User: The target is the small ribosomal subunit protein bS20 from Aerococcaceae.
Target sequence: MANNPSAIKRIRQTATKTDRNRAHVSAMRTAVKKFRSAVESGEGDLQELYKLAAKELDSAATKGLIHKNKAARDKSRLAKLVK
Starting binder: SLEELEKAVIKVFKEVKAAASDLVDLIDAKVGGDPEKDELLDDLDEAFYEFVLEGEIEKIEKAIEIAKKLIGGGEEKLQKLIKLAEKYKKLLSQ

A model of the two together, with the target as the first chain:
Amino acid sequence: MANNPSAIKRIRQTATKTDRNRAHVSAMRTAVKKFRSAVESGEGDLQELYKLAAKELDSAATKGLIHKNKAARDKSRLAKLVK
Amino acid sequence: SLEELEKAVIKVFKEVKAAASDLVDLIDAKVGGDPEKDELLDDLDEAFYEFVLEGEIEKIEKAIEIAKKLIGGGEEKLQKLIKLAEKYKKLLSQ
Repeated sequence: MANNPSAIKRIRQTATKTDRNRAHVSAMRTAVKKFRSAVESGEGDLQELYKLAAKELDSAATKGLIHKNKAARDKSRLAKLVK
Repeated sequence: SLEELEKAVIKVFKEVKAAASDLVDLIDAKVGGDPEKDELLDDLDEAFYEFVLEGEIEKIEKAIEIAKKLIGGGEEKLQKLIKLAEKYKKLLSQ
């Protein structure tokens, strides 16, 4: 049977929808990083950046990319930094 | 056939993901809120997320090792995940 690494990789990528999902996770990570950087620097609109990060965490959880409990835990941790 | 292999990989990947999600639920219920476990919980979440993104057997094997540290090796949901991960590994090695 001619099973090669390219065929296996393509099958795996189909199962995980890799390219689209990586873009969504990258957006989530960027939003969280921007919020954390703003908290650390003391610059920027923390309430707006928190809302954006929370939105991306919830979106990723709805898409099944991260676990819902991770999204809830991360939002709680970020919210403490605003208040 | 390659088509049959593709269908089997997709099915078993979904089964591994579901079993891993169920296990994460159990672990959160048992150890969530314990600050001594926060770092391991974060590591588990990351390994699960990496498996979801890439579908690589090494990522779910990492998640299994972390879960053993959090709840021990005897939990039924952990054993179910281990069996499904082995099935997935066999499919990917064909």
All structures here are computed, and binding is judged only from the interfaces they show, not from any measurement. In trial 1, E6→L/G55→Q/Q94→T go in together. Would they disrupt binding to the target?

Model: Yes, binding is predicted to be disrupted, so the starting design stays the reference. There, the binder's E6, on helix 1, packs against target I11. G55, in a loop, only grazes target R12 and T16, and the backbone of Q94, the last residue, hydrogen-bonds to target N3. The variant has no dependable predicted pose, so its new contacts can't be read. The bulk that glutamine brings where glycine had no side chain may contribute, but nothing separates the three substitutions.

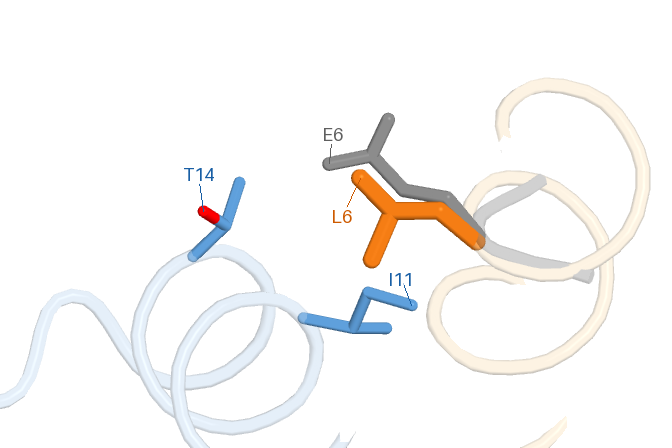
E6→L beside target residues I11 and T14, laid onto the reference's pose, with the old side chain gray, the new one orange and the target blue. Throughout, dashed lines are the polar contacts of just the one model drawn; some don't hold up in repeat predictions, and the text doesn't count them.

User: Trial 2 has I10→V/D28→N, both on helix 1. With them in place, would the binder hold the target more firmly?

Model: No, about as firmly as before, by prediction; the reference is unchanged. V10 still packs on target A15, as I10 did. D28 hydrogen-bonds to target N69, packs on it and forms a salt bridge with target R73; N28 keeps both N69 contacts but, being uncharged, loses the salt bridge. Elsewhere, the binder's E6 gains a hydrogen bond to target T14. Both replacements stay close in size to the originals, which may be why little changes.

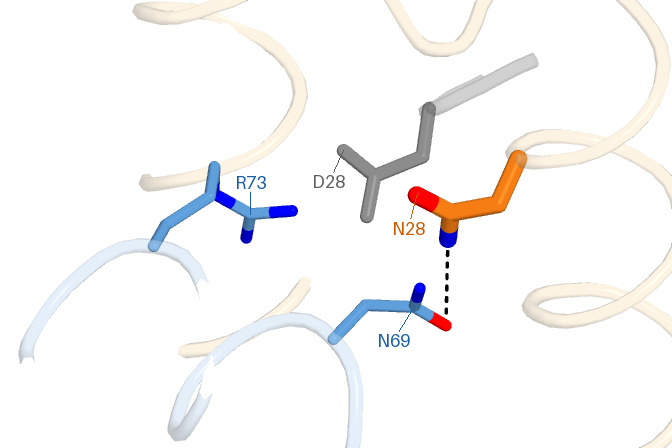
D28→N beside target residues N69 and R73.

User: True or false: with V24→S/L53→M in trial 3, the binder no longer binds the target as well as the reference.

Model: False; it is predicted to bind about equally well, and the reference stands. On helix 1, S24 still packs on target H67. On helix 2, L53 packs on target N21 and V25 while its backbone hydrogen-bonds to T16 and T18. M53 keeps the packing, adds R22, and holds only the T18 backbone bond. The binder's L92 gains packing on target R12, while D28 loses its hydrogen bond to N69. Methionine is greasy and close to leucine in size, which probably helps it pass at 53.

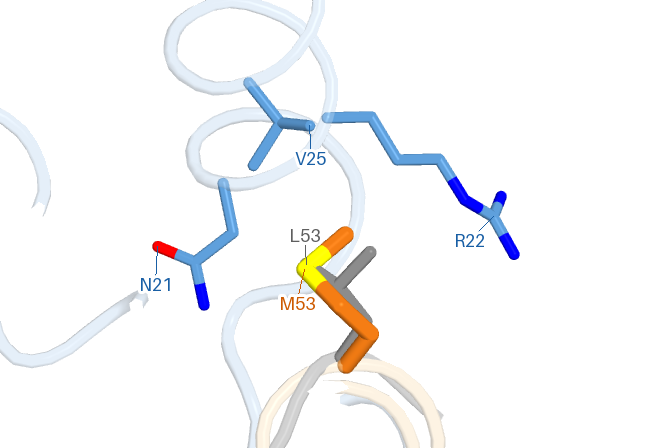
L53→M beside target residues N21, R22 and V25.

User: Is L53→H/Q94→F, trial 4, harmful or helpful to the complex with the target?

Model: Harmful, according to the prediction, so neither substitution is kept. L53 offers the target's N21 and V25 a greasy side chain, and Q94 reaches target N3 through its backbone. The variant's pose is too uncertain to show what replaces those contacts. Histidine is more polar than leucine and may suit the spot beside V25 poorly, though Q94→F could share the blame.

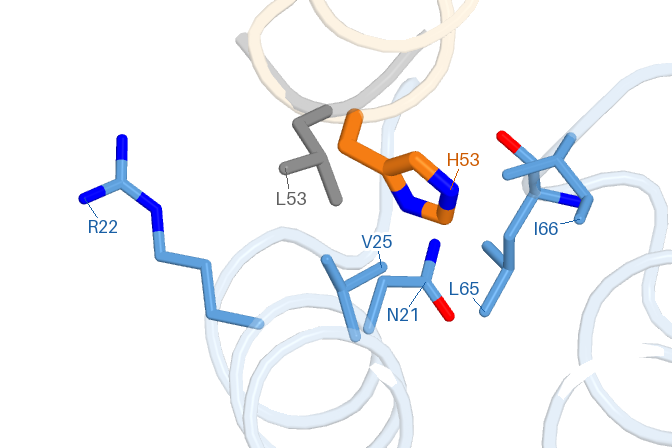
L53→H, laid onto the reference's pose, beside target residues N21, R22, V25, L65 and I66.

User: Trial 5 changes two acids on helix 2, D42→S/D45→W. Does binding to the target get worse or better?

Model: Worse, most likely, on the computed evidence; the reference keeps both acids. D42 forms a salt bridge with target R77. D45 forms one with target R73 and also packs on K70. No trustworthy pose emerges for the variant, but neither serine nor tryptophan carries a charge. Losing both negative charges opposite such basic residues is a plausible reason for the decline.

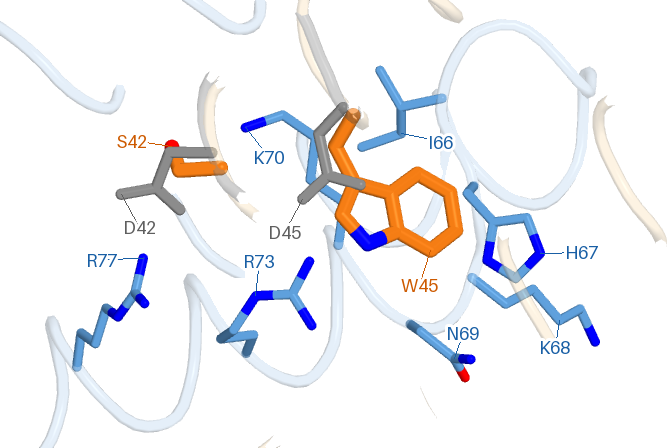
D42→S and D45→W, laid onto the reference's pose, beside target residues I66, H67, K68, N69, K70, R73 and R77.

User: Trial 6 is D45→G/F48→Y/E54→S, all on helix 2. Would this disrupt binding to the target?

Model: Yes, disruption is predicted, and the reference remains. Besides D45's contacts with K70 and R73, the reference has F48 packing on target H67 and the backbone of E54 hydrogen-bonding to target R12. What becomes of these is unclear, because the variant's placement is unreliable. Two negative charges disappear from a face that meets basic residues, which may weaken attraction. The trial can't say which of the three substitutions matters most.

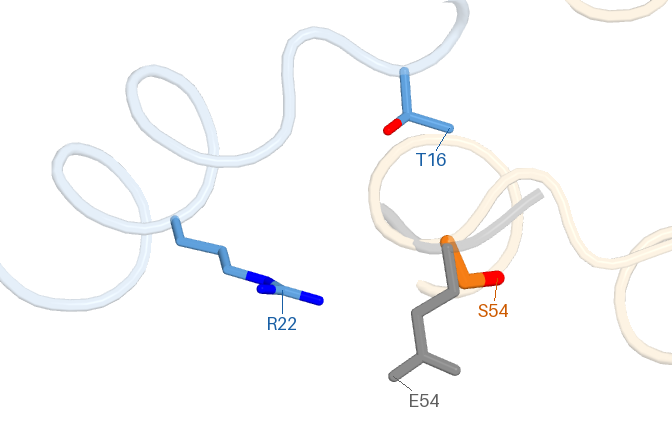
E54→S beside target residues T16 and R22.

User: And if the binder carried F13→W/L53→I/E54→Q, as in trial 7, would it hold the target more firmly?

Model: No, less firmly, the prediction says, so all three are dropped. F13, on helix 1, packs on target A15 and T16; L53 and E54 make the helix 2 contacts already described. Again the new arrangement can't be read with confidence. Tryptophan is bulkier than phenylalanine and may crowd the small residues A15 and T16, but the other two substitutions are equally open to suspicion.

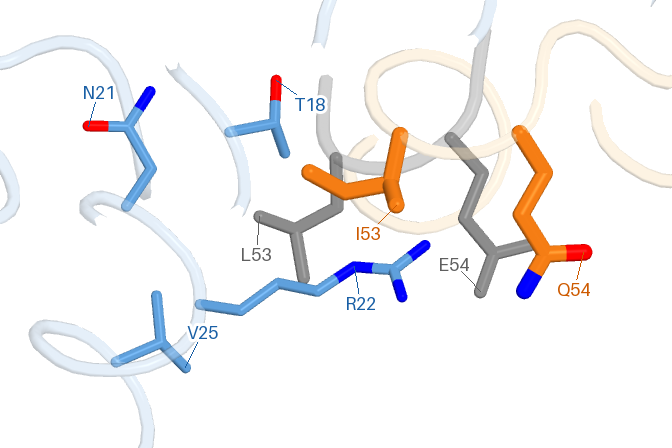
L53→I and E54→Q beside target residues T18, N21, R22 and V25.

User: True or false: with D28→Y/L53→H, trial 8, the binder no longer binds the target as well as the reference.

Model: True, it is predicted to bind less well, and the reference holds. Tyrosine can't replace D28's salt bridge with target R73, but N28 in trial 2 lost that bridge too without a predicted penalty. Missing charge alone is therefore a weak explanation. L53→H is shared with trial 4, which also fell short, so polarity at 53 is a reasonable suspect. The pose is too uncertain to settle it.

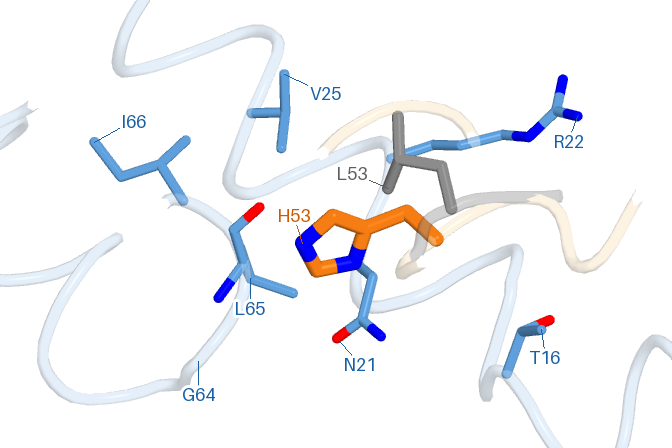
L53→H, laid onto the reference's pose, beside target residues T16, N21, R22, V25, G64, L65 and I66.

User: Is D25→T/Y49→M, trial 9, harmful or helpful to the complex with the target?

Model: Helpful, and by a large predicted margin; both substitutions are carried forward in a new reference. On helix 1, T25 keeps D25's hydrogen bond to target H67. On helix 2, Y49 had packed on target R29 and I66 and hydrogen-bonded to R29. M49 gives up R29, keeps I66 and adds V25. The binder's E46 now forms a salt bridge with R29, and F48 packs on I66 as well as H67. A plausible reading is that greasy methionine suits V25 and I66 while an acid serves R29 better, though the trial doesn't isolate either substitution.

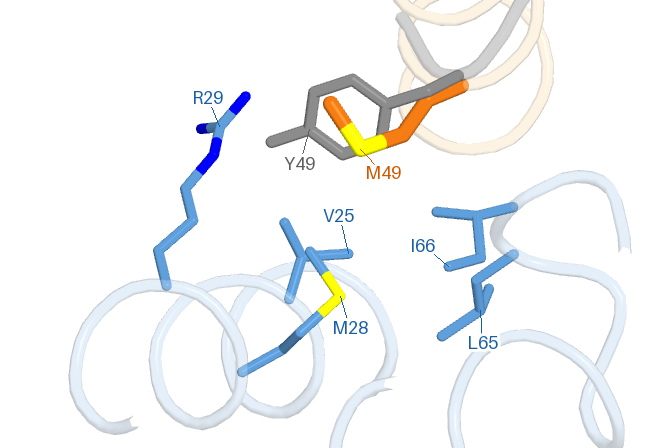
Y49→M beside target residues V25, M28, R29, L65 and I66.

User: From that reference, trial 10 tries V24→I/D45→G/F48→Y. Does binding to the target get worse or better?

Model: Most likely neither, by prediction, so the reference stays. I24 packs on target H67 as V24 did, and Y48 keeps F48's packing on I66 and H67. G45 loses the salt bridge with R73 and nearly all contact with K70. However, the binder's D42 picks up a salt bridge with R73, and that nearby negative charge may make up for the missing one.

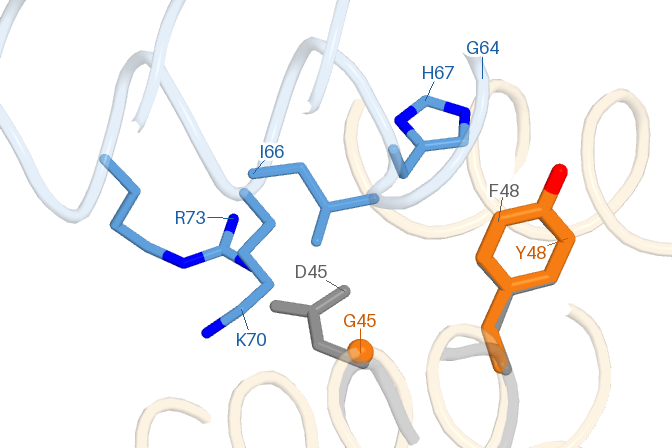
D45→G and F48→Y beside target residues G64, I66, H67, K70 and R73.

User: Would E46→K/L53→W, trial 11, disrupt binding to the target?

Model: Yes, severely, according to the prediction; neither is kept. In the reference, E46 forms a salt bridge with target R29, and L53 packs on N21, R22 and V25. The variant has no pose firm enough to read. Lysine would set a positive charge near positive R29, where repulsion is likely, and tryptophan is much larger than leucine. Either could be responsible, or both.

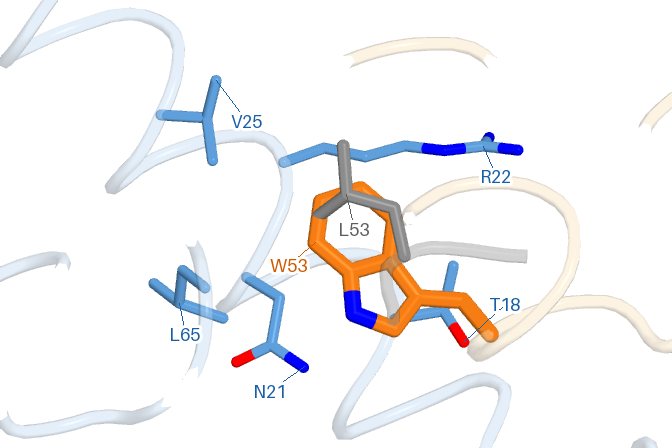
L53→W beside target residues T18, N21, R22, V25 and L65.

User: Trial 12 combines D28→N/M49→E. Would the binder hold the target more firmly with these?

Model: No, about as firmly as the reference, which is therefore retained. E49 still packs on target I66 but leaves V25, and forms a salt bridge with R29. The binder's E46 loses its own bridge to R29, so one acid seems to stand in for another. N28 packs on target N69 and hydrogen-bonds to R73 in place of D28's salt bridge. The predicted balance barely moves.

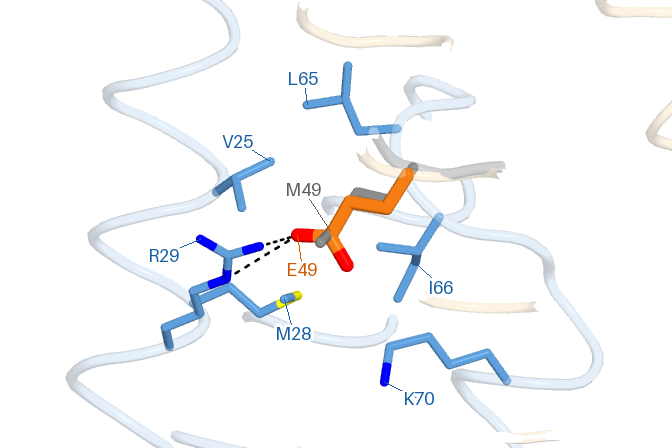
M49→E beside target residues V25, M28, R29, L65, I66 and K70.

User: True or false: with I10→T/V24→I/D45→G in trial 13, the binder no longer binds the target as well as the reference.

Model: False; it is expected to bind just as well, though no better, and the reference doesn't change. T10 almost loses touch with target A15, I24 keeps its packing on H67, and G45 gives up the salt bridge with R73 and most of its contact with K70. On contacts alone one might expect a loss, so they don't explain this result.

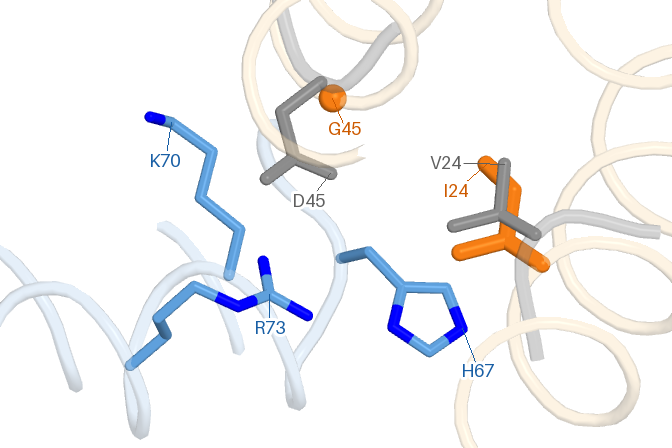
V24→I and D45→G beside target residues H67, K70 and R73.

User: Trial 14 keeps D45 and tries I10→T/V24→I/D28→N, all on helix 1. Is that harmful or helpful to the complex with the target?

Model: Helpful, the prediction indicates, and all three join the reference. T10 again barely meets target A15, and I24 packs on H67 as before. N28 packs on target N69 and hydrogen-bonds to R73, giving up D28's salt bridge. No contact is clearly gained, so the contacts don't account for the improvement. Trial 13 shared I10→T and V24→I without improving, so the difference lies in having N28, keeping D45, or both.

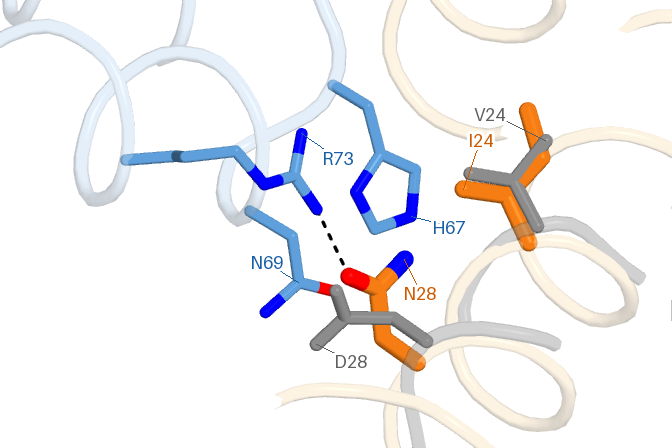
V24→I and D28→N beside target residues H67, N69 and R73.

User: Trial 15 reverses two of those and adds a third, as A8→E/I24→V/N28→D. Does binding to the target get worse or better?

Model: Worse, most likely, on the computed evidence, so I24 and N28 stay. V24 still packs on target H67, and D28 regains its hydrogen bond to N69 and salt bridge with R73. Position 8, on helix 1, has no steady target contact with either residue. The binder's L53 loses its packing on target R22, a small change that hardly explains the decline.

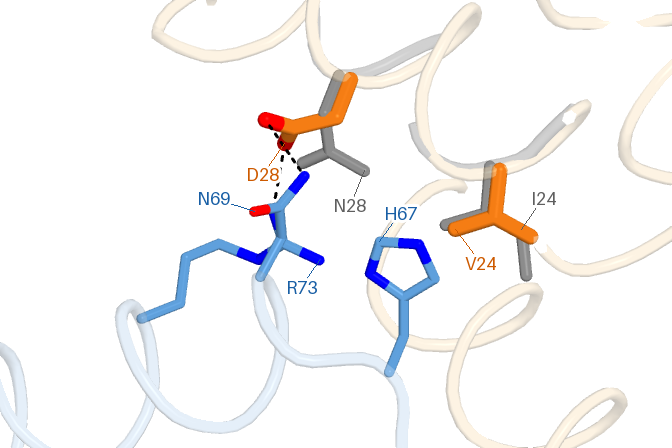
I24→V and N28→D beside target residues H67, N69 and R73.

User: Would I24→V/N28→D/F48→Y, trial 16, disrupt binding to the target?

Model: Yes, it is predicted to weaken binding, and the reference remains. V24 and D28 make the same contacts as in trial 15. Y48 keeps its packing on target H67 but loses I66, and the binder's F13 loses A15. This is the second weaker variant containing both reversals, which suggests that I24 and N28 are worth keeping as a pair. Neither has been reversed alone.

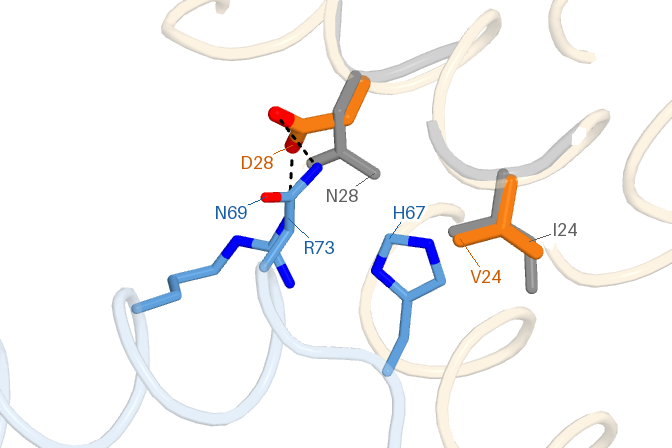
I24→V and N28→D beside target residues H67, N69 and R73.

User: Suppose the binder had G33→S/F48→Y/I57→A, as in trial 17. Would it hold the target more firmly?

Model: No, about as firmly, by prediction, so the reference is kept. G33, in a loop, and I57, on helix 3, have no steady target contact before or after. Y48 again keeps H67 and loses I66. Tyrosine is still aromatic, which may be enough here, and this result makes F48→Y a less likely culprit in trial 16.

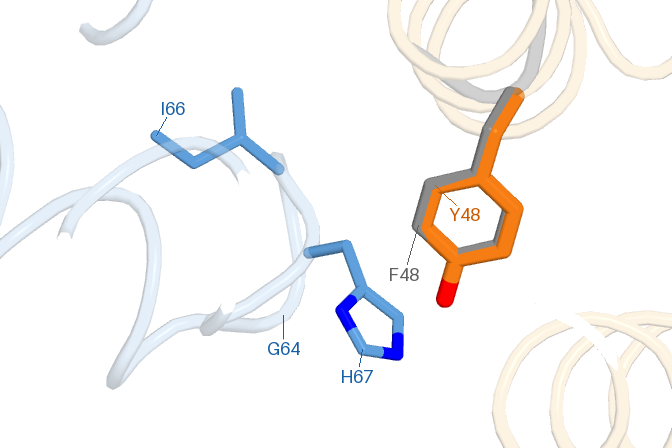
F48→Y beside target residues G64, I66 and H67.

User: True or false: with E6→R/F13→K/S21→I, trial 18, the binder no longer binds the target as well as the reference.

Model: False; it is predicted to bind about as well, and the reference is unchanged. R6 still packs on target I11. K13 loses F13's packing on A15 and T16, whereas I21 keeps S21's backbone hydrogen bond to H67 and adds packing there. The binder's L92 gains R12, while L53 and E54 lose backbone bonds to T18 and R12, and E56 loses its packing on R12. Greasy contact from I21 may offset some losses, but the trial can't prove it.

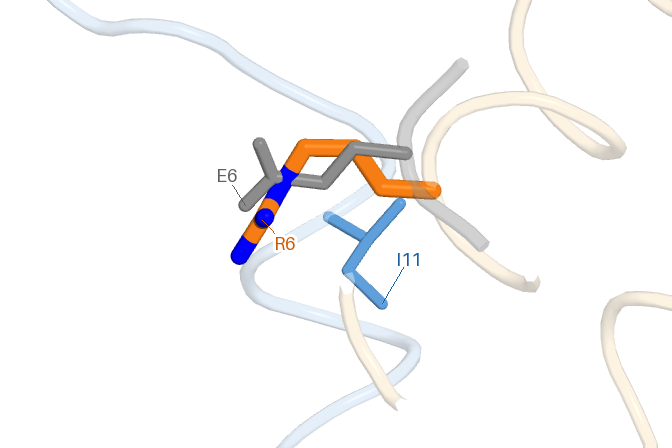
E6→R beside target residue I11.

User: Which design stands as the best overall, and what does it carry?

Model: The design from trial 14. It carries D25→T/Y49→M from trial 9 and I10→T/V24→I/D28→N from trial 14, and is predicted to be far better than the start.
Best design: SLEELEKAVTKVFKEVKAAASDLITLINAKVGGDPEKDELLDDLDEAFMEFVLEGEIEKIEKAIEIAKKLIGGGEEKLQKLIKLAEKYKKLLSQ

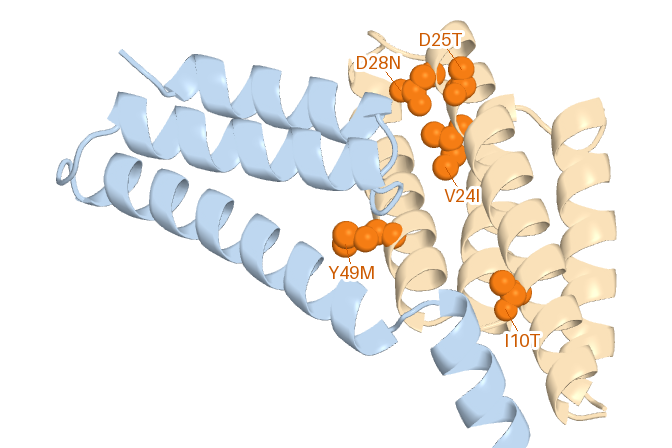
The whole final complex, with the target pale blue, the binder pale orange and the side chains that differ from the start shown as orange spheres.

User: What, then, does this target want from a binder?

Model: The predictions favor a binder that sets acids against the target's basic residues and greasy side chains against the patches between them.

On helix 2, position 53 calls for a medium-sized greasy residue beside target N21, R22 and V25. Leucine serves, and methionine passes. Histidine, isoleucine and tryptophan appear only in weaker variants, always with other substitutions. Position 49 favors methionine against V25 and I66; glutamate is tolerated there, apparently by taking over R29. Otherwise E46 serves R29, and a lysine at 46 looks risky. Position 48 should stay aromatic, since tyrosine does about as well as phenylalanine in two of its trials.

D38 and D42 face R77, and D45 faces K70 and R73. Glycine at 45 is tolerated in two trials that keep D42, but the variant that loses both acids is weaker. E54 is best left alone for now: both of its replacements sit in weaker variants, though never by themselves.

On helix 1, L2, L5 and V9 pack on I11 and remain untested. T25 keeps a polar contact with H67, and I24 with N28 is the favored pair near H67, N69 and R73. Positions 6, 10, 13 and 21 look more forgiving, although tryptophan at 13 and leucine at 6 each occur in a weaker variant.

Above all, avoid removing several acids at once, placing positive charge near R29, or putting polar or very bulky groups at 53. Most of these lessons come from combined substitutions, so single changes would test them best, and only experiment can show whether any of these designs binds.